# Reading a nanobody interface on an anti-sigma factor

The target was an anti-sigma regulatory factor from Streptosporangium, annotated as a Ser/Thr protein kinase, and the binder was a nanobody of 118 residues. All structures and binding outcomes here came from prediction, and none was measured.

Target sequence: MYEQSLPGAPASIRGAQEWIRSVASAHHPSLTKDAGEVIGELMAIAIRRTPKDGTIHLKATTSDEGLKVEIQDPGQAFEPTGTEWAQVSTLVWSARSSGNAGGHLTEVEIRAQQATPA

Starting nanobody: EVQLVESGGGLVQPGGSLRLSCAASDYISSFNAMGWYRQAPGKGREFVAAIFRGGSTLYADSVKGRFTISRDNSKNTVYLQMNSLRAEDTAVYYCAAFRRLGGPTGYWGQGTQVTVSS

Here is the predicted structure of the unmutated complex.
């Protein structure tokens, strides 16, 4: 399990991408590009919901099947725009979202077997 | 080419219910995700709900607890059960489907109108 905390600012997107790519390259090299794209979109959504000086928390869990990525932001509502979530939807096996005392938690799973179903 | 056809929209009173259906021209198991988006007059298109190949579901916070997305692979159809409808749910509802080969913009239906008014 890997954890990272980043400021809720646009500059943090590259930091999150570099972080998840290092995790993916160590465990699932074939997922490195997809993981970077997914976390970039998730960070953009989370940043929009994060107040100034807020913090975004990231967790990555590896398994034989792929990567699970969790992102927690202090925002109050999950209300993505039409295109933000659409791009994530092309790449992930599963996604869920829940609220808690620390804000919103979004969880996605990326699997190696999902790359080309047909 | 993938075609998505929505049905089930209409006029309903506040507190009422509607069930939307989305029939797909390709196997719905071929998509990483399918879902519903909506667009009210003068506003951008917003996410409503999604169901993923792995079986998980995701909802915008504004509809969580009131709307339920489901699918029936044998009928090649995705559903949105809408309960406790409110005036702010008034919109054109679009079905969307996403897979890697379909690109980041996905496949979209033509929409079905839902109007909630007393």
């Amino acid at each position: 399990m890997y954890e990272q905390s980043l400021p809720g600012a646009p500059a943090s997107i590259r930091g999150a991408q570099e972080w998840i790519r290092s995790v993916a390259s160590a465990h699932h090299p074939s997922l490195t590009k997809d993981a970077g794209e997914v976390i970039g979109e998730l960070m953009a959504i989370a940043i929009r919901r994060t107040p100034k000086d807020g913090t975004i928390h990231l967790k990555a869990t590896t398994s034989d099947e792929g990567l699970k990525v969790e992102i927690q932001d202090p925002g109050q509502a999950f209300e993505p725009t039409g295109t933000e979530w659409a791009q994530v939807s092309t790449l992930v096996w599963s996604a869920r979202s829940s609220g808690n005392a620390g804000g919103h938690l979004t969880e996605v799973e990326i699997r190696a077997q999902q790359a080309t179903p047909a | 080419e993938v075609q998505l056809v929505e049905s089930g929209g209409g006029l309903v009173q506040p507190g009422g219910s509607l069930r939307l259906s989305c029939a797909a021209s390709d196997y719905i198991s071929s998509f990483n995700a399918m879902g519903w988006y909506r667009q009210a007059p003068g506003k951008g298109r917003e996410f409503v709900a999604a169901i993923f190949r792995g079986g998980s579901t995701l909802y915008a916070d504004s509809v969580k607890g009131r709307f339920t997305i489901s699918r029936d692979n044998s009928k090649n159809t995705v559903y949105l059960q809408m309960n406790s409808l409110r005036a702010e749910d008034t919109a054109v509802y679009y079905c969307a489907a996403f897979r890697r080969l379909g690109g980041p913009t996905g496949y979209w239906g033509q929409g079905t109108q839902v109007t909630v008014s007393s």

The site ran from a target loop (F78 to T83), through a short helix (W85 to L91), into a strand (W93 to G99), with the target's D34 nearby. The nanobody met it with its framework and all three binding loops, CDR1 to CDR3. Numbering is sequential along each chain and follows no antibody scheme. Every replacement was in the binder, and each candidate was compared with the baseline, the best design up to that point.

## 1. T57K, Y59W, F98M and R100I

Of the starting design and this candidate, the better predicted binder was by far the starting design. No reliable pose emerged. In CDR3, F98 had rested on target A86, S89 and T90, and R100 had formed a salt bridge with target D34, which isoleucine cannot do. Those losses seem likelier causes than the changes at CDR2's T57 and Y59, which only grazed the target.

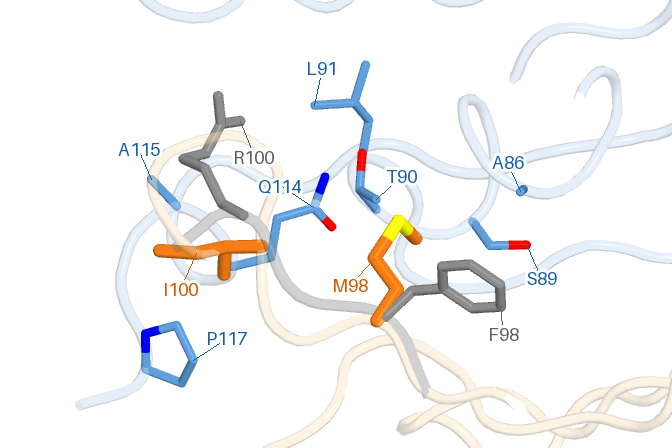
R100I and F98M are overlaid on the earlier pose near target A86, S89 and T90, with old side chains gray, new ones orange and target residues blue. Here and below, any dashes link polar atoms that lie close in one sampled model; the text counts only contacts that most of the models share.

## 2. F52Y and F98Q

Consider F52Y with F98Q: the pair greatly hurt predicted binding, leaving the pose uncertain. F52, in CDR2, had lain against target W85, S89, V92, S94 and A95, and F98 against the helix. Both replacements added polar groups, which are costly to bury without a hydrogen-bond partner. Either could have been responsible.

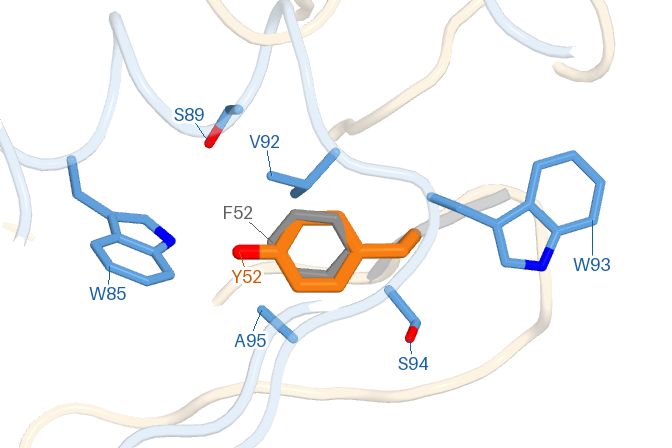
F52Y is overlaid on the earlier pose among target W85, S89, V92 and A95.

## 3. R53I and G54S

By the model's reckoning, the R53I and G54S candidate was a stronger binder than the baseline. At CDR2 position 53, isoleucine packed on target W93 as arginine had. S54 kept glycine's backbone hydrogen bond to W93, added a bond to that residue's backbone, and packed on target W93 and S94. A small hydroxyl side chain plausibly suited the strand's exposed edge. Both replacements entered the baseline.

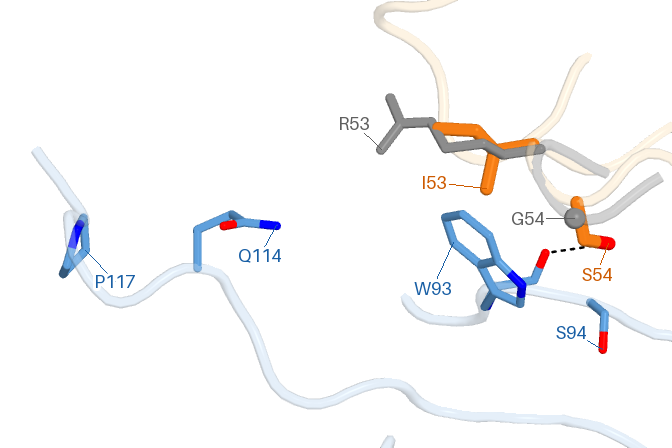
G54S and R53I are shown beside target W93 and S94.

## 4. T105K and G106Q

T105K and G106Q, in CDR3, had an essentially neutral influence on predicted binding. Neither original residue had touched the target steadily. K105 brushed target T90 and Q106 brushed target A86, Q87 and T90, while the binder's D61 gained a hydrogen bond to target H104. These additions apparently counted for little, and the baseline stood.

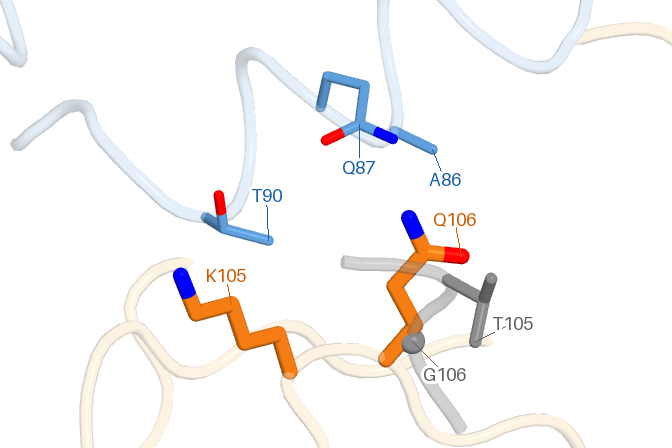
G106Q and T105K are shown near target A86, Q87 and T90.

## 5. A33V and S56T

In the A33V and S56T candidate, the binder's predicted hold was much weaker, with no dependable pose. A33, in CDR1, had packed on target S89. S56, in CDR2, had touched target S94 and hydrogen-bonded to the backbone of target A95. Both replacements introduced a branch close to the main chain, perhaps more than these snug positions could accommodate.

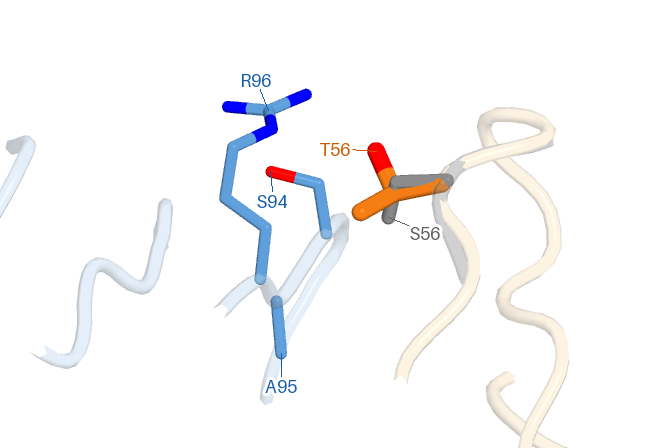
S56T is overlaid on the earlier pose beside target S94, A95 and R96.

## 6. S56F, L58M, F98I and G103E

Judged against the baseline, the modelled hold with S56F, L58M, F98I and G103E was far looser. The complex could not be placed with confidence. Phenylalanine removed the hydroxyl of S56, methionine reshaped the CDR2 leucine lying on target W85, R96 and S97, and isoleucine replaced the ring on the helix. G103 had made no steady contact. Blame could not be divided among them.

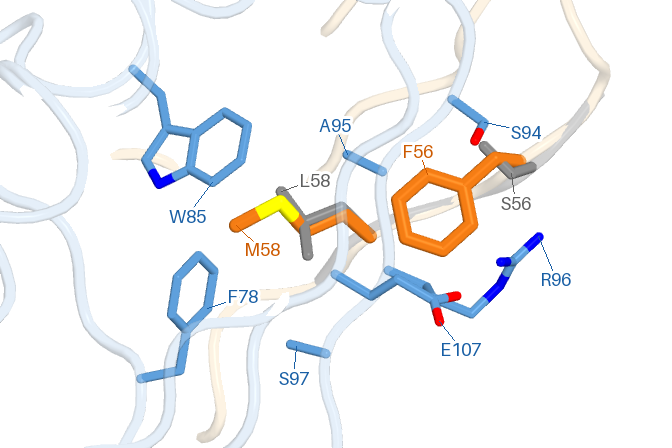
L58M and S56F are overlaid on the earlier pose near target W85, A95 and R96.

## 7. S56T, L58N, Y59F and F98Y

Between this candidate and the baseline, the prediction heavily favored the baseline. The candidate had no trustworthy pose. Y59 had only skimmed target S97, but the other replacements altered established contacts. Asparagine would have brought a polar amide against target W85, and tyrosine a hydroxyl toward the helix. S56T had now appeared in two large losses, though never alone.

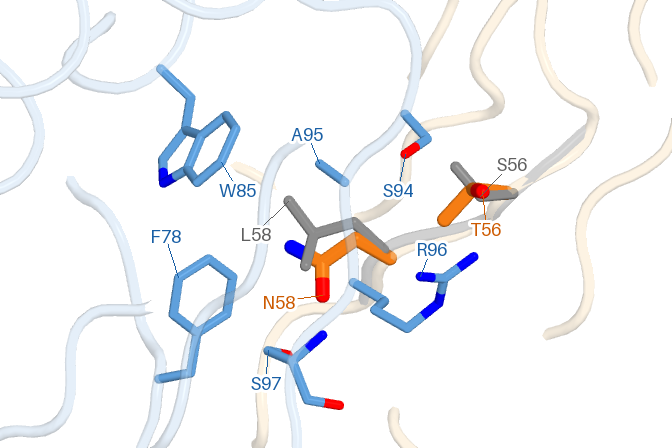
L58N and S56T are overlaid on the earlier pose near target W85, A95 and R96.

## 8. L58Y and F98Y

Take L58Y with F98Y: they sharply reduced predicted binding, and no convincing pose formed. Tyrosine is much bulkier than the leucine that had fitted against target W85, R96 and S97, and it extends the ring at binder position 98 by a hydroxyl. Crowding at either place was a reasonable suspicion.

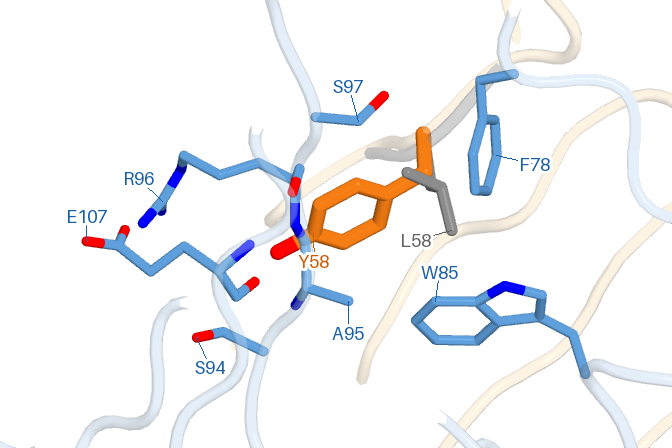
L58Y is overlaid on the earlier pose near target F78, W85, R96 and S97.

## 9. F52W and G103I

As modelled, the F52W and G103I candidate was a much weaker binder than the baseline. W52 kept phenylalanine's contacts and also reached target W93, while position 103 still made no steady contact. However, the binder's S54 lost its backbone-to-backbone bond with W93, N32 stopped packing on target T90, and D61 approached the like-charged target E79. The larger ring may have pushed its neighbors out of register.

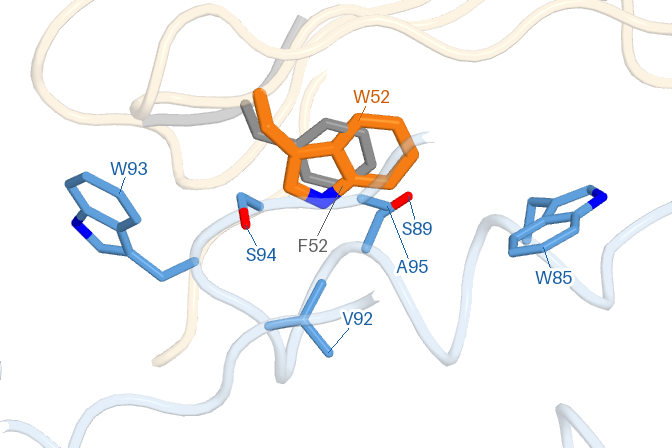
F52W is shown among target S89, V92, W93, S94 and A95.

## 10. R99K, G102A, P104G and G106Q

R99K, G102A, P104G and G106Q, all in CDR3, favored predicted binding. Position 99 still grazed target T90 and position 102 stayed clear, but G104 now skimmed target Q87, T90 and L91, and Q106 packed on target A86. The binder's Y37 also reached A86, R100 bonded to the backbone of target R111, and the G103 backbone bonded to Q87, although S56 stopped packing on target S94.

Exchanging rigid proline for flexible glycine may have let the loop settle onto the helix. G106Q had brought no gain alongside T105K, so it was a less obvious explanation. All four replacements were carried forward.

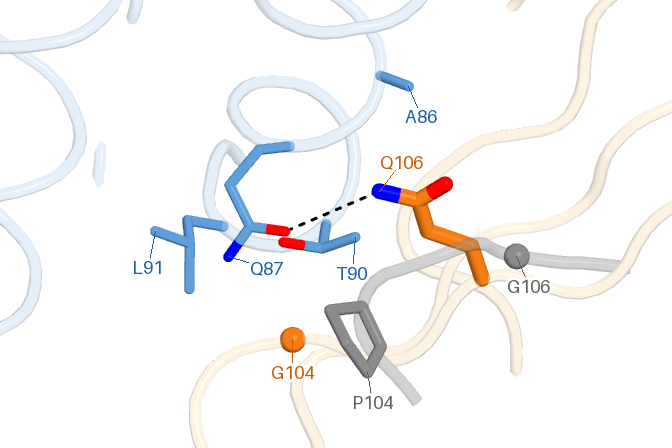
G106Q and P104G are shown beside target A86, Q87, T90 and L91.

## 11. S56Y and L58E

With S56Y and L58E, the binder's computed hold was far weaker, and its position was unresolved. Tyrosine could hardly have reproduced serine's short reach to the backbone of target A95. Glutamate put a charge where leucine had met target F78 and W85, and any attraction to target R96 apparently failed to compensate.

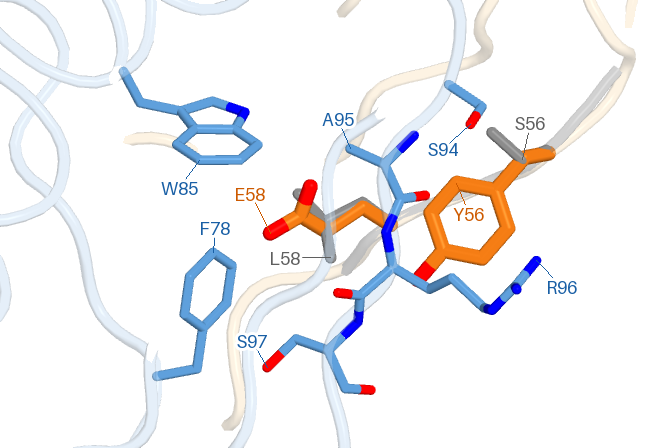
L58E and S56Y are overlaid on the earlier pose near target F78, W85, A95 and R96.

## 12. I53R and G104P

Relative to the baseline, restoring the starting residues through I53R and G104P loosened the predicted hold. R53 still packed on target W93, but P104 lost glycine's light touch on the helix. Binder Y37 left target A86, R100 left target L91, and N32 lost its bond to the backbone of target V92, though K64 gained one to target S97. This fitted the idea that proline restrained CDR3, without excluding a role for isoleucine.

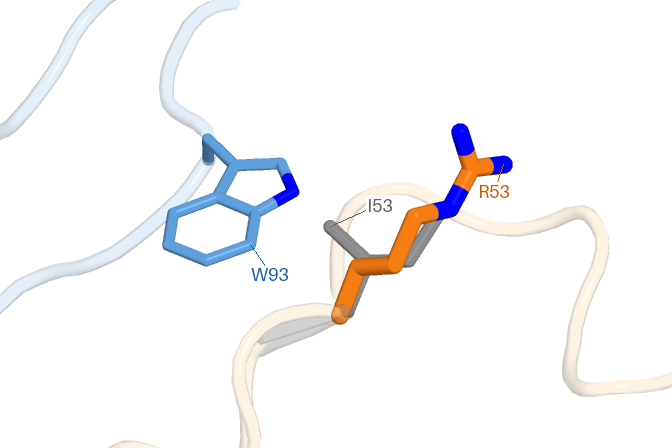
I53R is shown against target W93.

## 13. N32M, L58V, R100E and G103Q

Of this candidate and the baseline, the baseline was expected to bind far better. No credible pose was found. Methionine lacked the amide of N32, which had hydrogen-bonded to the backbone of target T90 and V92. R100E reversed the charge facing target D34, probably turning attraction into repulsion. Any effect of shortening L58, or of altering G103 beside target Q87, was masked.

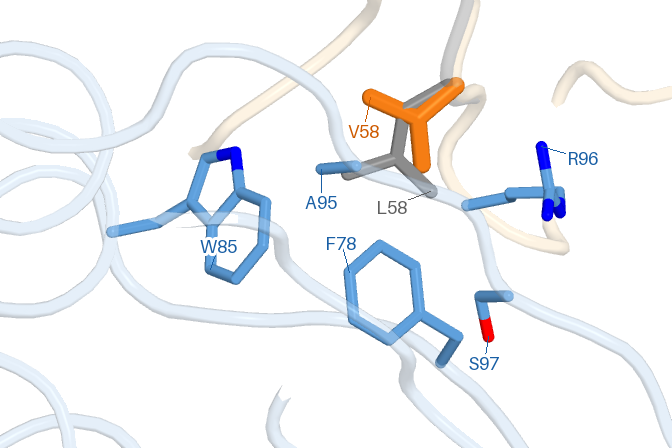
L58V is overlaid on the earlier pose near target F78, W85 and R96.

## 14. S56K and Y59I

Next came S56K with Y59I, which hurt predicted binding. K56 gave up serine's bond to the backbone of target A95 and brought a positive charge near target R96. I59 lost only a faint contact with target F78. Binder S54 and S62 also lost hydrogen bonds, to target W93 and E79 respectively. The contacts pointed mainly to lysine, which had traded a bond for likely repulsion.

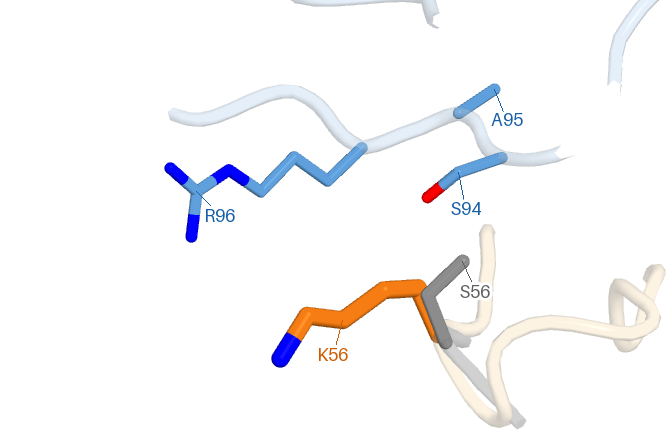
S56K is shown beside target S94, A95 and R96.

## 15. L58I, K99V, R100K and Q106N

In the model, this candidate bound much more weakly than the baseline and lacked a settled pose. R100 had paired with target D34, packed on target L91 and bonded to the backbone of target R111. Lysine kept the charge but lacked arginine's broad hydrogen-bonding head. Reshaping L58 against target W85, shortening Q106 at target A86, or branching position 99 beside target T90 could also have contributed.

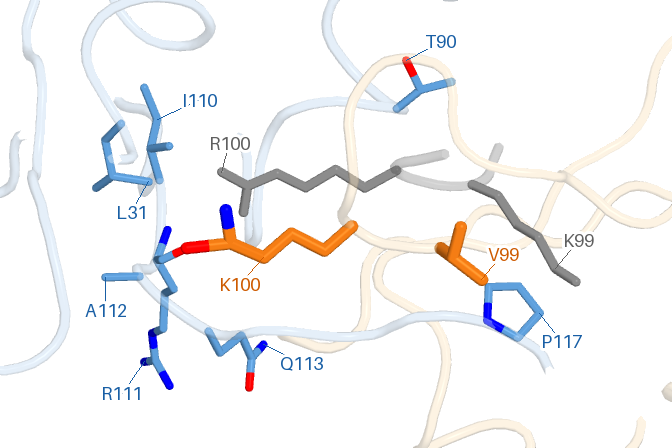
R100K and K99V are shown near target L31, T90, I110 and R111.

## 16. L58V and T105K

L58V and T105K together favored binding in the prediction. V58 kept target W85 and R96, gained A95, and released F78 and S97. K105, like threonine, only grazed target T90. In the framework, E46 now packed on target P80, and F47 packed on target T81 and bonded to its backbone, while binder N32, D61 and S62 gave up contacts.

The shorter valine may have let the framework settle against the target loop. It was not tested alone, and its earlier failure had come alongside much harsher changes. Both replacements joined the baseline.

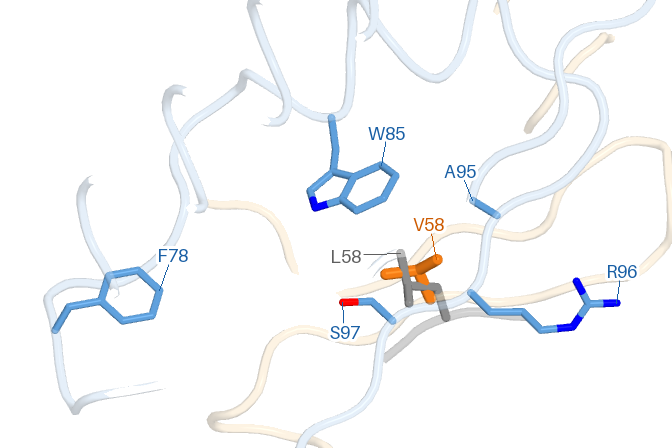
L58V is shown among target F78, W85, A95, R96 and S97.

## 17. F52H and V58Y

In the F52H and V58Y candidate, the expected hold was much weaker, and the pose became unreliable. Histidine offered a smaller, more polar ring to the patch around target W85 and V92. Tyrosine added bulk where valine had fitted beside target A95 and R96. Either could have disturbed the packing on W85, which both positions shared.

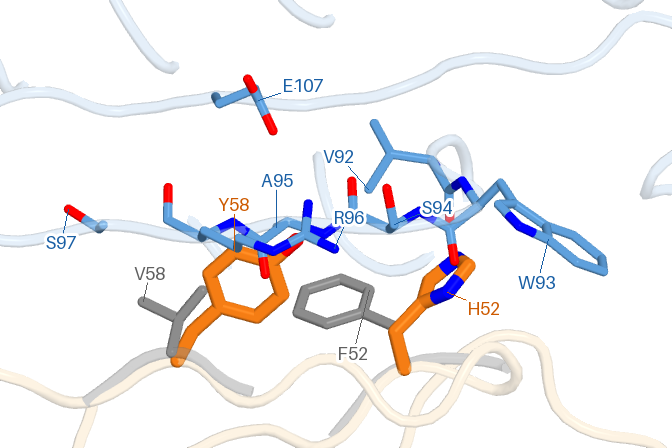
F52H and V58Y are overlaid on the earlier pose along target V92 to S97.

## 18. I53F and V58A

Against the baseline, the predicted hold with I53F and V58A was far looser. F53 only skimmed target W93, where isoleucine had packed, and A58 retained target W85 but lost A95 and R96. Binder Y37 and F47 also lost contacts with the target loop at T81 to T83. Alanine was probably too small, and the new ring seemed a poor match for W93.

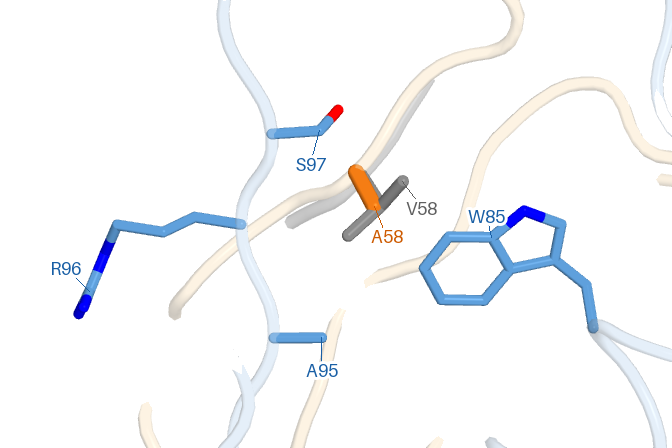
V58A is shown near target W85, A95 and R96.

## 19. S54L and S56Y

Between the baseline and the S54L and S56Y candidate, the baseline was much the better predicted binder. The candidate gave no secure pose. The serines had hydrogen-bonded to the target backbone at W93 and A95. Leucine has no hydroxyl and tyrosine holds its own much farther out, so both probably fitted the strand edge poorly.

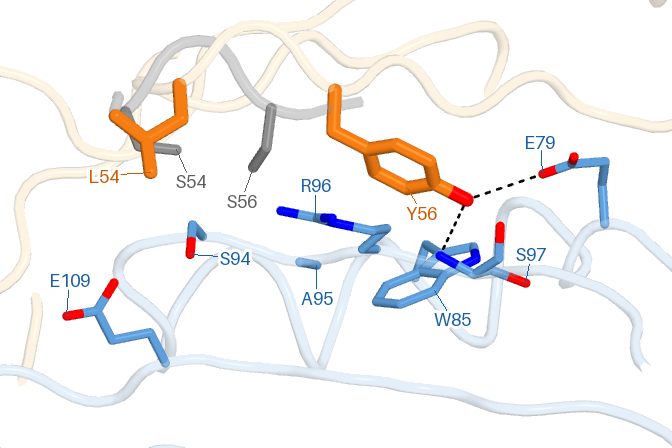
S56Y and S54L are overlaid on the earlier pose near target S94, A95 and R96.

## What this target wants from a binder

The best design was candidate 16, predicted to bind far better than the start and with a confidently modelled interface. It carried R53I, G54S, L58V, R99K, G102A, P104G, T105K and G106Q.

Final nanobody: EVQLVESGGGLVQPGGSLRLSCAASDYISSFNAMGWYRQAPGKGREFVAAIFISGSTVYADSVKGRFTISRDNSKNTVYLQMNSLRAEDTAVYYCAAFKRLAGGKQYWGQGTQVTVSS

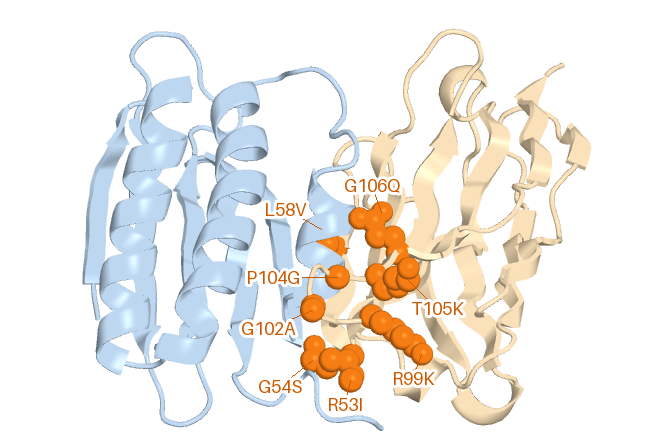
The final complex is shown with the target pale blue, the binder pale orange and the side chains that differ from the start as orange spheres.

Along the target strand, the predictions favored a closely fitted CDR2: phenylalanine at binder position 52, isoleucine at 53 against target W93, small hydrogen-bonding serines at 54 and 56, and a compact hydrophobic valine at 58 against target W85.

At the helix, they favored keeping the binder's polar N32, small A33 and aromatic F98, with flexible glycine at 104 and arginine at 100 to pair with target D34. Framework Y37, E46 and F47 supported the interface along the target's P80 to A86.

The predictions disfavored candidates with larger residues at binder position 56, aromatic or polar residues or alanine at 58, or any tested replacement of F52, F98 or R100. Because replacements always came in groups, these preferences remain inferences, but they suggest avoiding added bulk at the strand edge and like charges opposite target R96 or D34.